The target is a type II toxin-antitoxin system RelE/ParE family toxin from Rhodobacterales.

Target sequence: MKLHLKPRARADLLAIRAWGEDTWGPQRSREFLEGLIEAIERLLEFPHLGRARPAFFPGLRSIRYRGYVIFYIPEADRIEVIAVLHERRNQAALDFASRVEES

Starting minibinder sequence: MRRRRGSSIADQHISEFAEIIYENDDDYFARALRLLLSALEGLSESEKREFLKKLKKFVYYINNADDDDDEKRRRRANRGEKYLKKKLKQ

Modelled complex:
Amino acid sequence: MKLHLKPRARADLLAIRAWGEDTWGPQRSREFLEGLIEAIERLLEFPHLGRARPAFFPGLRSIRYRGYVIFYIPEADRIEVIAVLHERRNQAALDFASRVEES
Amino acid sequence: MRRRRGSSIADQHISEFAEIIYENDDDYFARALRLLLSALEGLSESEKREFLKKLKKFVYYINNADDDDDEKRRRRANRGEKYLKKKLKQ
């Protein structure tokens, strides 16, 4: 089982890191991102740990980490991370289908 | 028969357990849990031990989620673990 970050999910993580560096400084931001990545890595062991979110996209699931929601799809050989969004963001407005179609 | 890559029979049953703790109907949860037990009773003793080890870790993650407002899911995970552990260790 491998972890695959869709391009916009990777961009989400980079934006979170940059915001944290500006807000808390690089050390605190790195620690936060490491914890976020550890939460994502649990999905490799338990692909169905997250909530089912079929209303957003078939097969989509989510877990939470400290104010963020990690959206993913478990596949046979990998976990596809689709988005990492702050919980206050309007998640229903996001185009999950477009993100899933990316390489 | 095609083998699933990186997946054990214990992993398959953990995924089944994960799905049933999301059910909104308590009667359906109880029925689904009993069906899962029936499947687990057919496993070897080593497979049962592997399942119970994974189940304990899965329930730990459910209980220690950073932002988990779903008390029903936690309650079902704990009750389901207790039930399956008791039945499989008889």
């Amino acid at each position: 089982m491998k972890l695959h970050l869709k391009p916009r999910a990777r961009a989400d993580l980079l934006a979170i890191r940059a915001w944290g560096e500006d807000t808390w400084g690089p050390q605190r931001s790195r620690e936060f991102l490491e914890g976020l990545i550890e939460a994502i890595e649990r999905l490799l062991e338990f692909p169905h740990l997250g909530r089912a979110r079929p209303a957003f996209f078939p097969g989509l699931r989510s877990i939470r980490y400290r104010g963020y929601v990690i959206f993913y799809i478990p596949e046979a050989d990998r976990i596809e991370v689709i988005a990492v969004l702050h919980e206050r963001r309007n998640q229903a407005a996001l185009d999950f289908a477009s993100r899933v179609e990316e390489s | 028969m095609r083998r699933r890559r990186g997946s054990s029979i214990a992993d398959q049953h953990i995924s089944e357990f994960a799905e049933i703790i999301y059910e909104n109907d308590d009667d359906y949860f109880a029925r689904a849990l009993r069906l899962l037990l029936s499947a687990l009773e057919g496993l070897s003793e080593s497979e049962k031990r592997e399942f119970l080890k994974k189940l304990k870790k899965f329930v730990y993650y459910i209980n220690n989620a950073d932002d988990d407002d779903d008390e029903k899911r936690r309650r079902r995970a704990n009750r389901g673990e207790k039930y399956l552990k008791k039945k499989l260790k008889q």

Nothing here was measured in a laboratory: the structures and every effect on binding are a model's predictions.

The first mutant, I14L/K54G/D70M, is far less likely to bind than the starting design, by the model. In the starting design, I14 on the binder's first helix packs against the target's F46, K54 on the third helix grazes the same ring, and D70, in a loop, forms a salt bridge with the target's R51. The mutant cannot be placed on the target with confidence, so its contacts are unknown. Leucine reshapes a hydrophobic contact, glycine tends to destabilize a helix, and methionine cannot pair with a positive charge. Any of these could contribute, and the starting design remains the current lead.

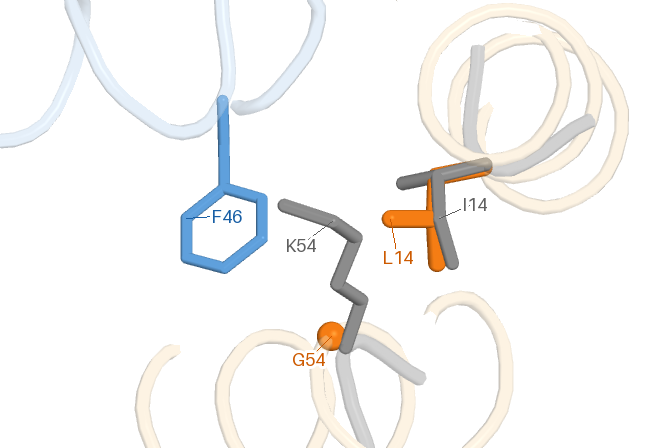
Close-up of I14L and K54G near the target's F46, with old side chains in gray, new ones in orange and target residues in blue. These views use one predicted model apiece and draw its polar contacts as dashes; only those that persist from model to model count as bonds in the text.

F58Q brings a large predicted loss. The binder's F58, on the third helix, rests against F46 and L49, hydrophobic residues in a target loop. With glutamine there, the model finds no reliable bound arrangement. A polar amide is probably a poor partner for these side chains, which offer it no hydrogen bonds to replace those it makes with water. F58 stays.

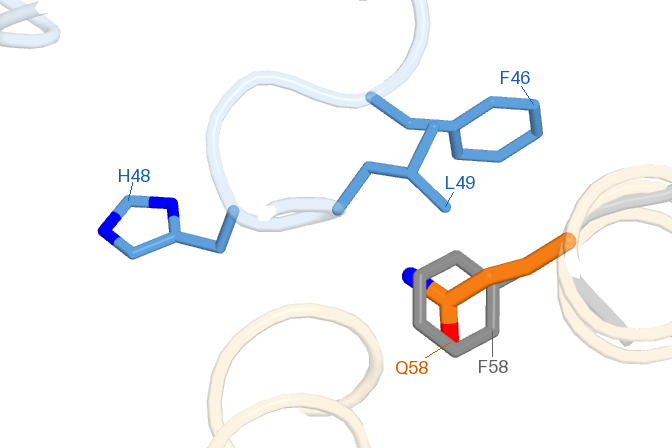
F58Q, shown with the target's F46, H48 and L49.

With K57F, predicted binding is weaker. K57, also on the binder's third helix, does two jobs: it packs against the target's E45 and F46, and its charged tip forms a salt bridge with E45. Phenylalanine keeps the contact with F46 but loses E45 altogether. The aromatic ring apparently cannot make up for the missing charge pair, and the lysine is retained.

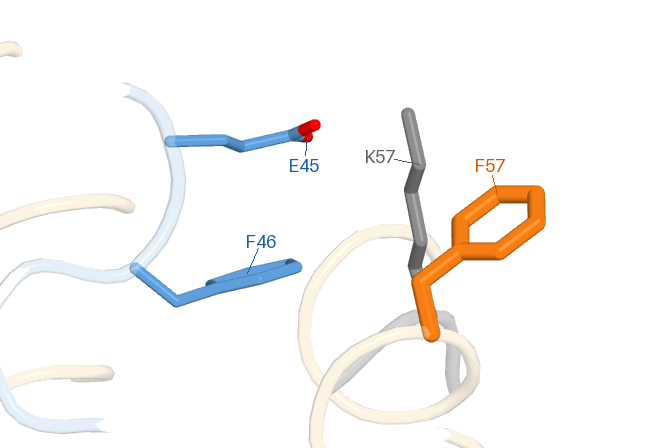
K57F beside the target's E45 and F46.

F58D is expected to reduce affinity sharply. The binder's packing on the target's F46 and L49 again gives way to a complex too uncertain to interpret. Aspartate is short and charged, and burying it against hydrophobic side chains would be costly. Together with the glutamine result, this suggests that position 58 needs a nonpolar residue. The current lead is unchanged.

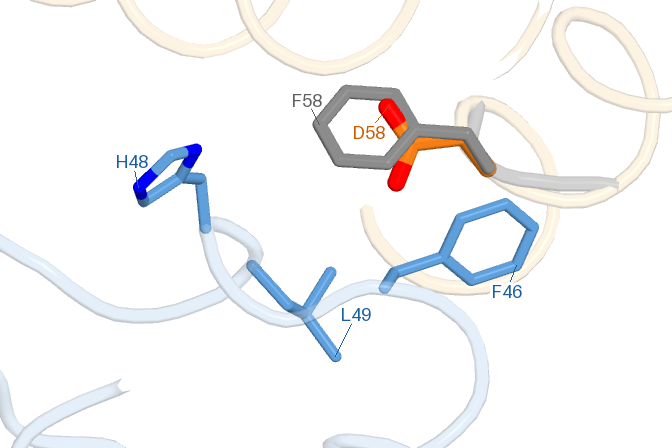
F58D laid onto the earlier design's pose, with the target's F46, H48 and L49.

L37A leaves predicted binding about where it was. This position lies on the binder's second helix, and neither leucine nor alanine makes steady contact with the target. Elsewhere, the binder's R5 now packs on the target's A76, and the binder's D66 forms a salt bridge with the target's R66. These added contacts bring no clear advantage, and the replacement is not kept.

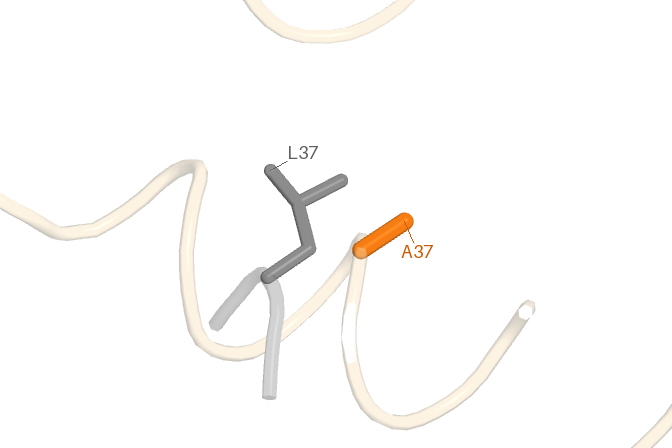
The binder's L37A, with no target residue close enough to be drawn.

For A18L, the model predicts a large loss. A18 sits on the binder's first helix, with its methyl group against the target's H48. The leucine mutant has no dependable placement on the target. A likely reading is that the helix approaches H48 too closely to leave room for a bigger side chain, so alanine stays.

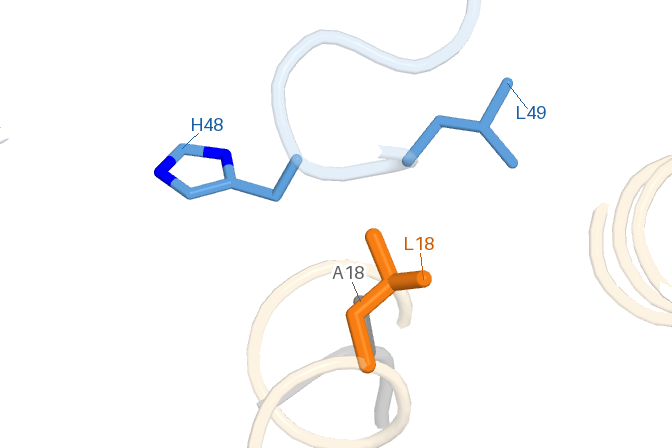
A18L next to the target's H48 and L49.

Predicted binding is much weaker for A18F/E19A/D70Q. In the current lead, A18 touches the target's H48, its helix neighbor E19 pairs with the target's R61, and the loop residue D70 pairs with the target's R51. The model cannot settle on a complex for the mutant. Crowding by phenylalanine would fit the A18L result, but the other replacements remove acidic partners for the target's arginines, so the cause cannot be isolated. None is carried forward.

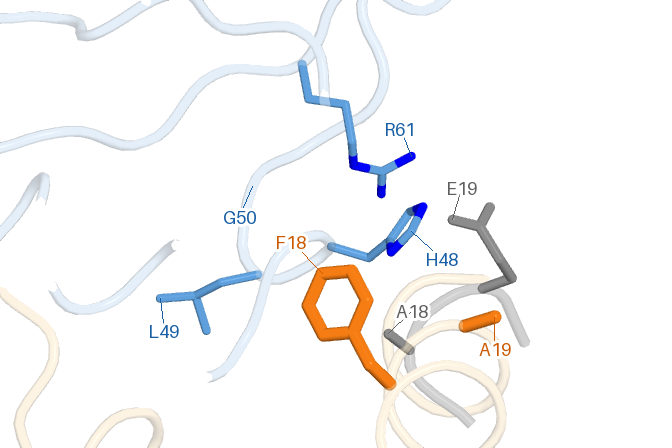
A18F and E19A, with the target's H48, L49, G50 and R61.

S15N gives a predicted gain. S15, on the binder's first helix, both packs on the target's H48 and hydrogen-bonds to it. Asparagine keeps the packing without that hydrogen bond, while in this mutant the binder's E19, a turn along the helix, hydrogen-bonds to H48. The larger polar side chain may sit better against the histidine, although the contacts alone do not establish why it helps. The S15N mutant becomes the current lead.

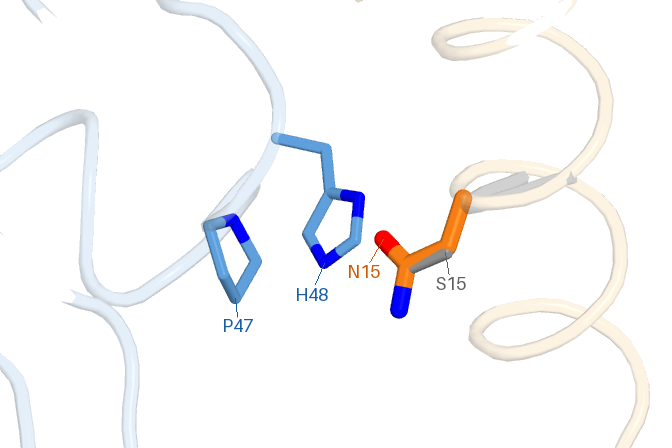
S15N alongside the target's P47 and H48.

N15V/E19W/K57R is far less likely to bind than this new lead, according to the model. All the replacements fall on interface residues of the binder: N15 packs on the target's H48, E19 bonds to its H48 and R61, and K57 engages its E45 and F46. No trustworthy complex emerges. Arginine preserves the charge at 57, whereas valine removes a polar group and tryptophan puts a bulky ring in place of an acid. Losing that acid is a plausible cause, but it is not tested separately. The mutant is set aside.

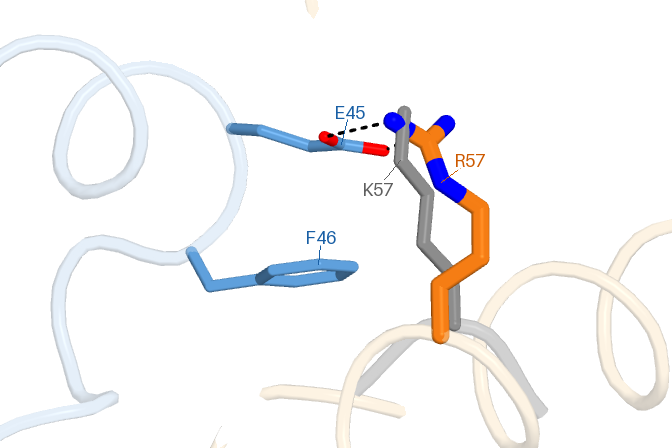
K57R near the target's E45 and F46.

R4K/S7E/F58L makes no clear difference to predicted affinity. In the binder's N-terminal loop, R4 only brushes the target's M1, and its lysine replacement packs on the target's A76. Neither S7 nor E7 has a steady partner. L58 keeps the contact with the target's F46 but not with L49, and the binder's Y61 and I62 also lose their packing on L49. Meanwhile, R73 on the binder's fourth helix gains a hydrogen bond to the L49 backbone. These changes may roughly cancel, and the current lead stands.

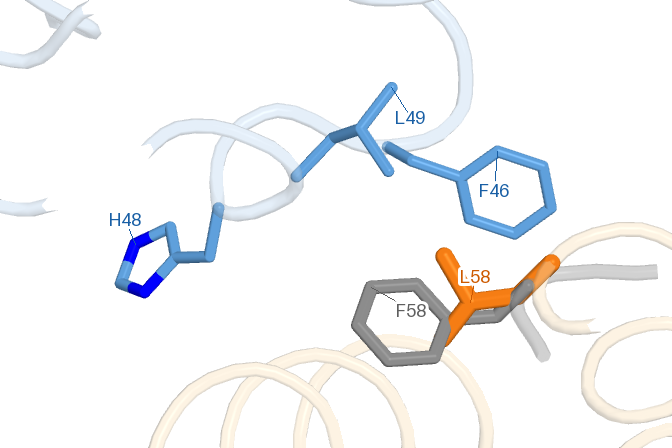
F58L, with the target's F46, H48 and L49.

D69E is likewise about neutral in the prediction. D69, in the binder's acidic loop after the third helix, has no steady target contact. Glutamate carries the same charge a little farther out and just reaches the target's R64. So faint a contact seems to count for little, and D69 is kept.

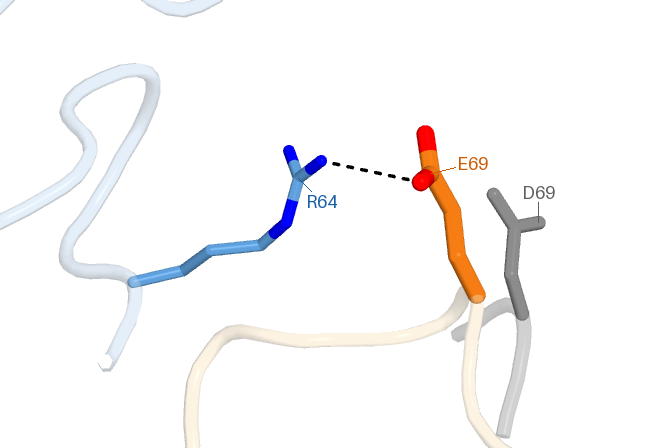
D69E and the target's R64.

With N64E, the model expects essentially the same affinity. The binder's N64, at the end of the third helix, makes no steady contact, while glutamate there forms a salt bridge with R42 on a target helix. The charges are complementary, but a salt bridge has to repay the cost of taking both groups partly out of water, which may be why no benefit shows. The current lead keeps N64.

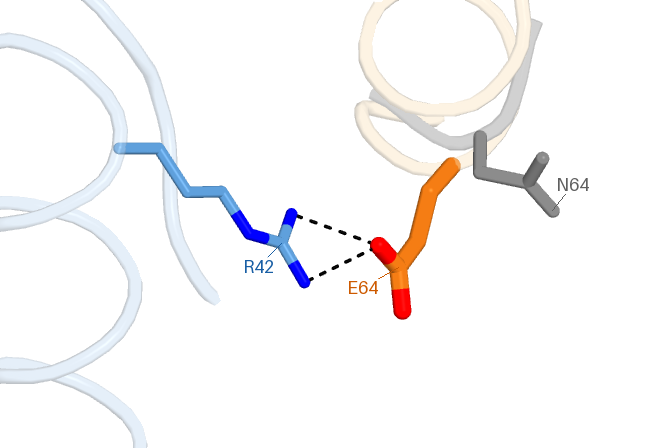
The binder's N64E with the target's R42.

F58L on its own produces neither a clear predicted gain nor a loss. The binder's L58 packs on the target's F46 and gives up the contact that phenylalanine had with L49. The binder's Y61 also leaves L49, and its R73 again hydrogen-bonds to that residue's backbone. Since leucine is tolerated where glutamine and aspartate are not, hydrophobicity appears to matter more here than an aromatic ring. The current lead does not change.

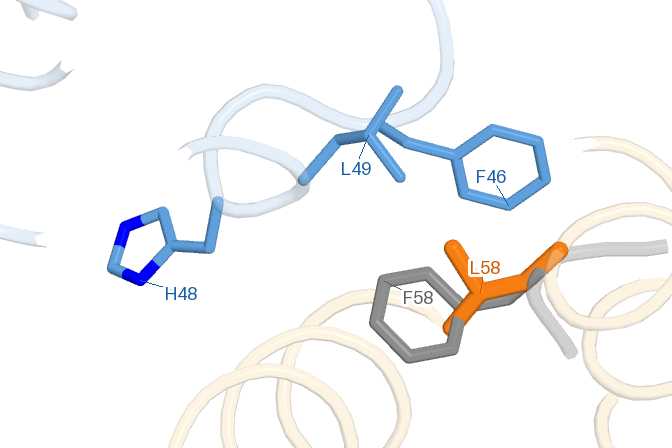
F58L as a single replacement, shown with the target's F46, H48 and L49.

E19D is expected to enhance affinity. On the binder's first helix, E19 hydrogen-bonds to the target's H48 and forms a salt bridge with R61 on a target strand. Aspartate preserves both interactions and also packs against H48, although the binder's Y61 loses its contact with the target's L49. One methylene shorter, the acid may fit more snugly against the histidine and have less flexibility to give up on binding. This mutant, carrying S15N/E19D, is now the current lead.

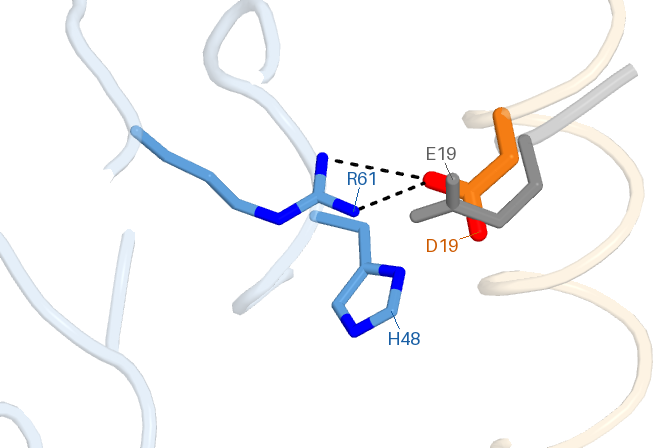
E19D with the target's H48 and R61.

Predicted binding is stronger with Q12E/F58L/N64E. Position 12, on the binder's first helix, has no steady target contact as either glutamine or glutamate. L58 again packs on the target's F46 without L49, and E64 again pairs with the target's R42. The binder's R4 gains packing on the target's A76, while its I62 loses L49 and its D66 loses a hydrogen bond to the backbone of the target's R66. F58L and N64E were each neutral in the previous lead, and Q12E has not been tried alone, so no single replacement can take the credit. All three pass into the current lead.

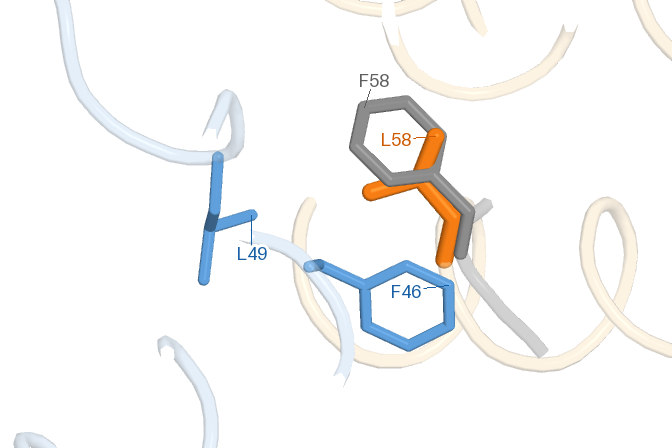
F58L from the Q12E/F58L/N64E mutant, with the target's F46 and L49.

Made in this background, D69E has no appreciable effect on predicted binding. This time the binder's D69 lightly touches the target's R64, and glutamate has no steady contact, the reverse of the earlier comparison. Either acid seems acceptable at this marginal loop position, and the aspartate remains.

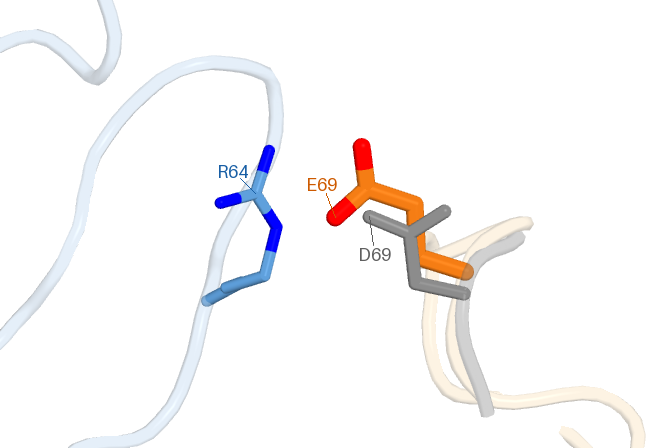
D69E in the updated binder, near the target's R64.

A18G/L35K/D69E shows a large predicted loss. In the current lead, A18 packs on the target's H48, L35 on the second helix has no steady target contact, and D69 only skims the target's R64. The mutant's position on the target is left unresolved. Because D69E alone was neutral, suspicion falls on the other replacements. Glycine removes the methyl group facing H48 and may loosen the first helix, while lysine at 35 could disturb the binder's own fold. The mutant is not adopted.

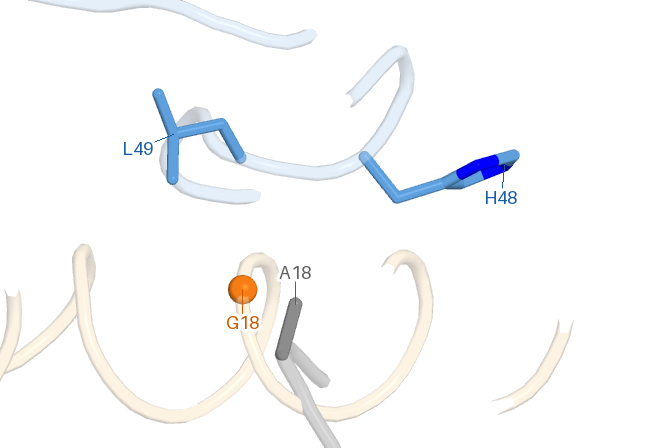
A18G beside the target's H48 and L49.

M1Q/S46E/A65F is about as likely to bind as the current lead, by the model. The binder's position 1, at its N-terminus, and position 46, on its third helix, have no steady target contact before or after replacement. In the loop beyond that helix, phenylalanine at 65 packs on the target's L49, which alanine did not, but the binder's R4 loses its contact with the target's A76. The new hydrophobic contact comes with no net benefit in this combination, and the current lead is retained.

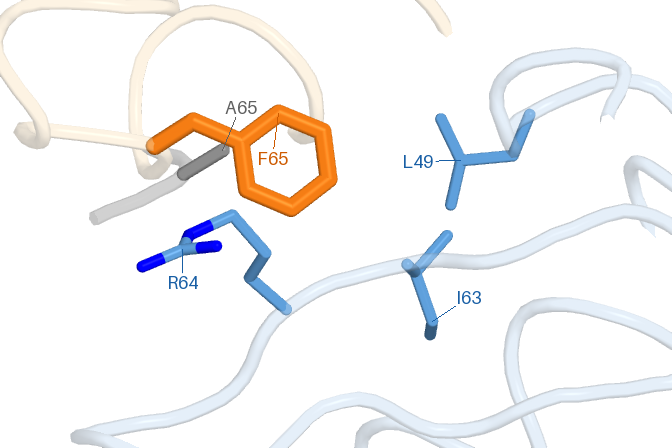
A65F with the target's L49, I63 and R64.

The best design overall carries Q12E/S15N/E19D/F58L/N64E. Its interface is modelled with confidence, and its predicted binding is much stronger than that of the starting design.

Final sequence: MRRRRGSSIADEHINEFADIIYENDDDYFARALRLLLSALEGLSESEKREFLKKLKKLVYYINEADDDDDEKRRRRANRGEKYLKKKLKQ

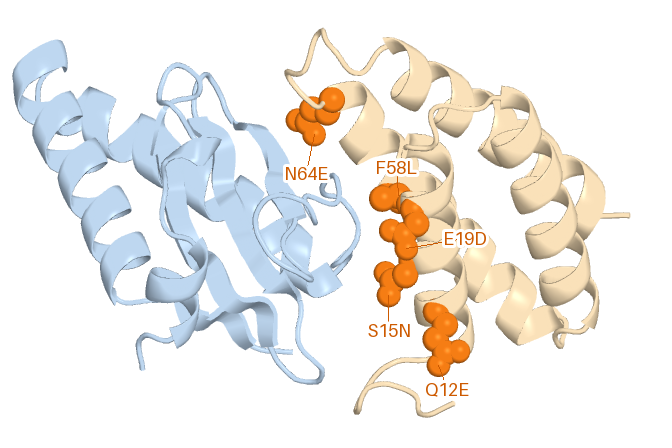
The whole final complex, with the target in pale blue, the binder in pale orange and the side chains that differ from the start as orange spheres.

The predictions favor a binder that covers the target's loop from F46 to R51 and pairs with the charges around it. The binder's I14, K57, L58 and Y61 pack against the target's F46, with leucine or phenylalanine suitable at 58. Facing the target's H48, the preferred residues are asparagine at 15, alanine at 18 and aspartate at 19, which also pairs with the target's R61. The binder's Y22 packs on the target's G50 and R51 and hydrogen-bonds to the loop backbone, as its R73 does at L49, although neither position was varied.

Around this center, the model favors keeping lysine at 57 opposite the target's E45. The binder's acids E64, D67 and D70 meet the target's R42, R64 and R51, respectively, but their individual benefit is not established. The clearest things to avoid are glutamine or aspartate at 58, a bulky residue such as leucine at 18, and trading the charge at 57 for an aromatic ring. Glycine at 18 and removal of the acid at 19 or 70 also call for caution, though their predicted losses appear only alongside other replacements.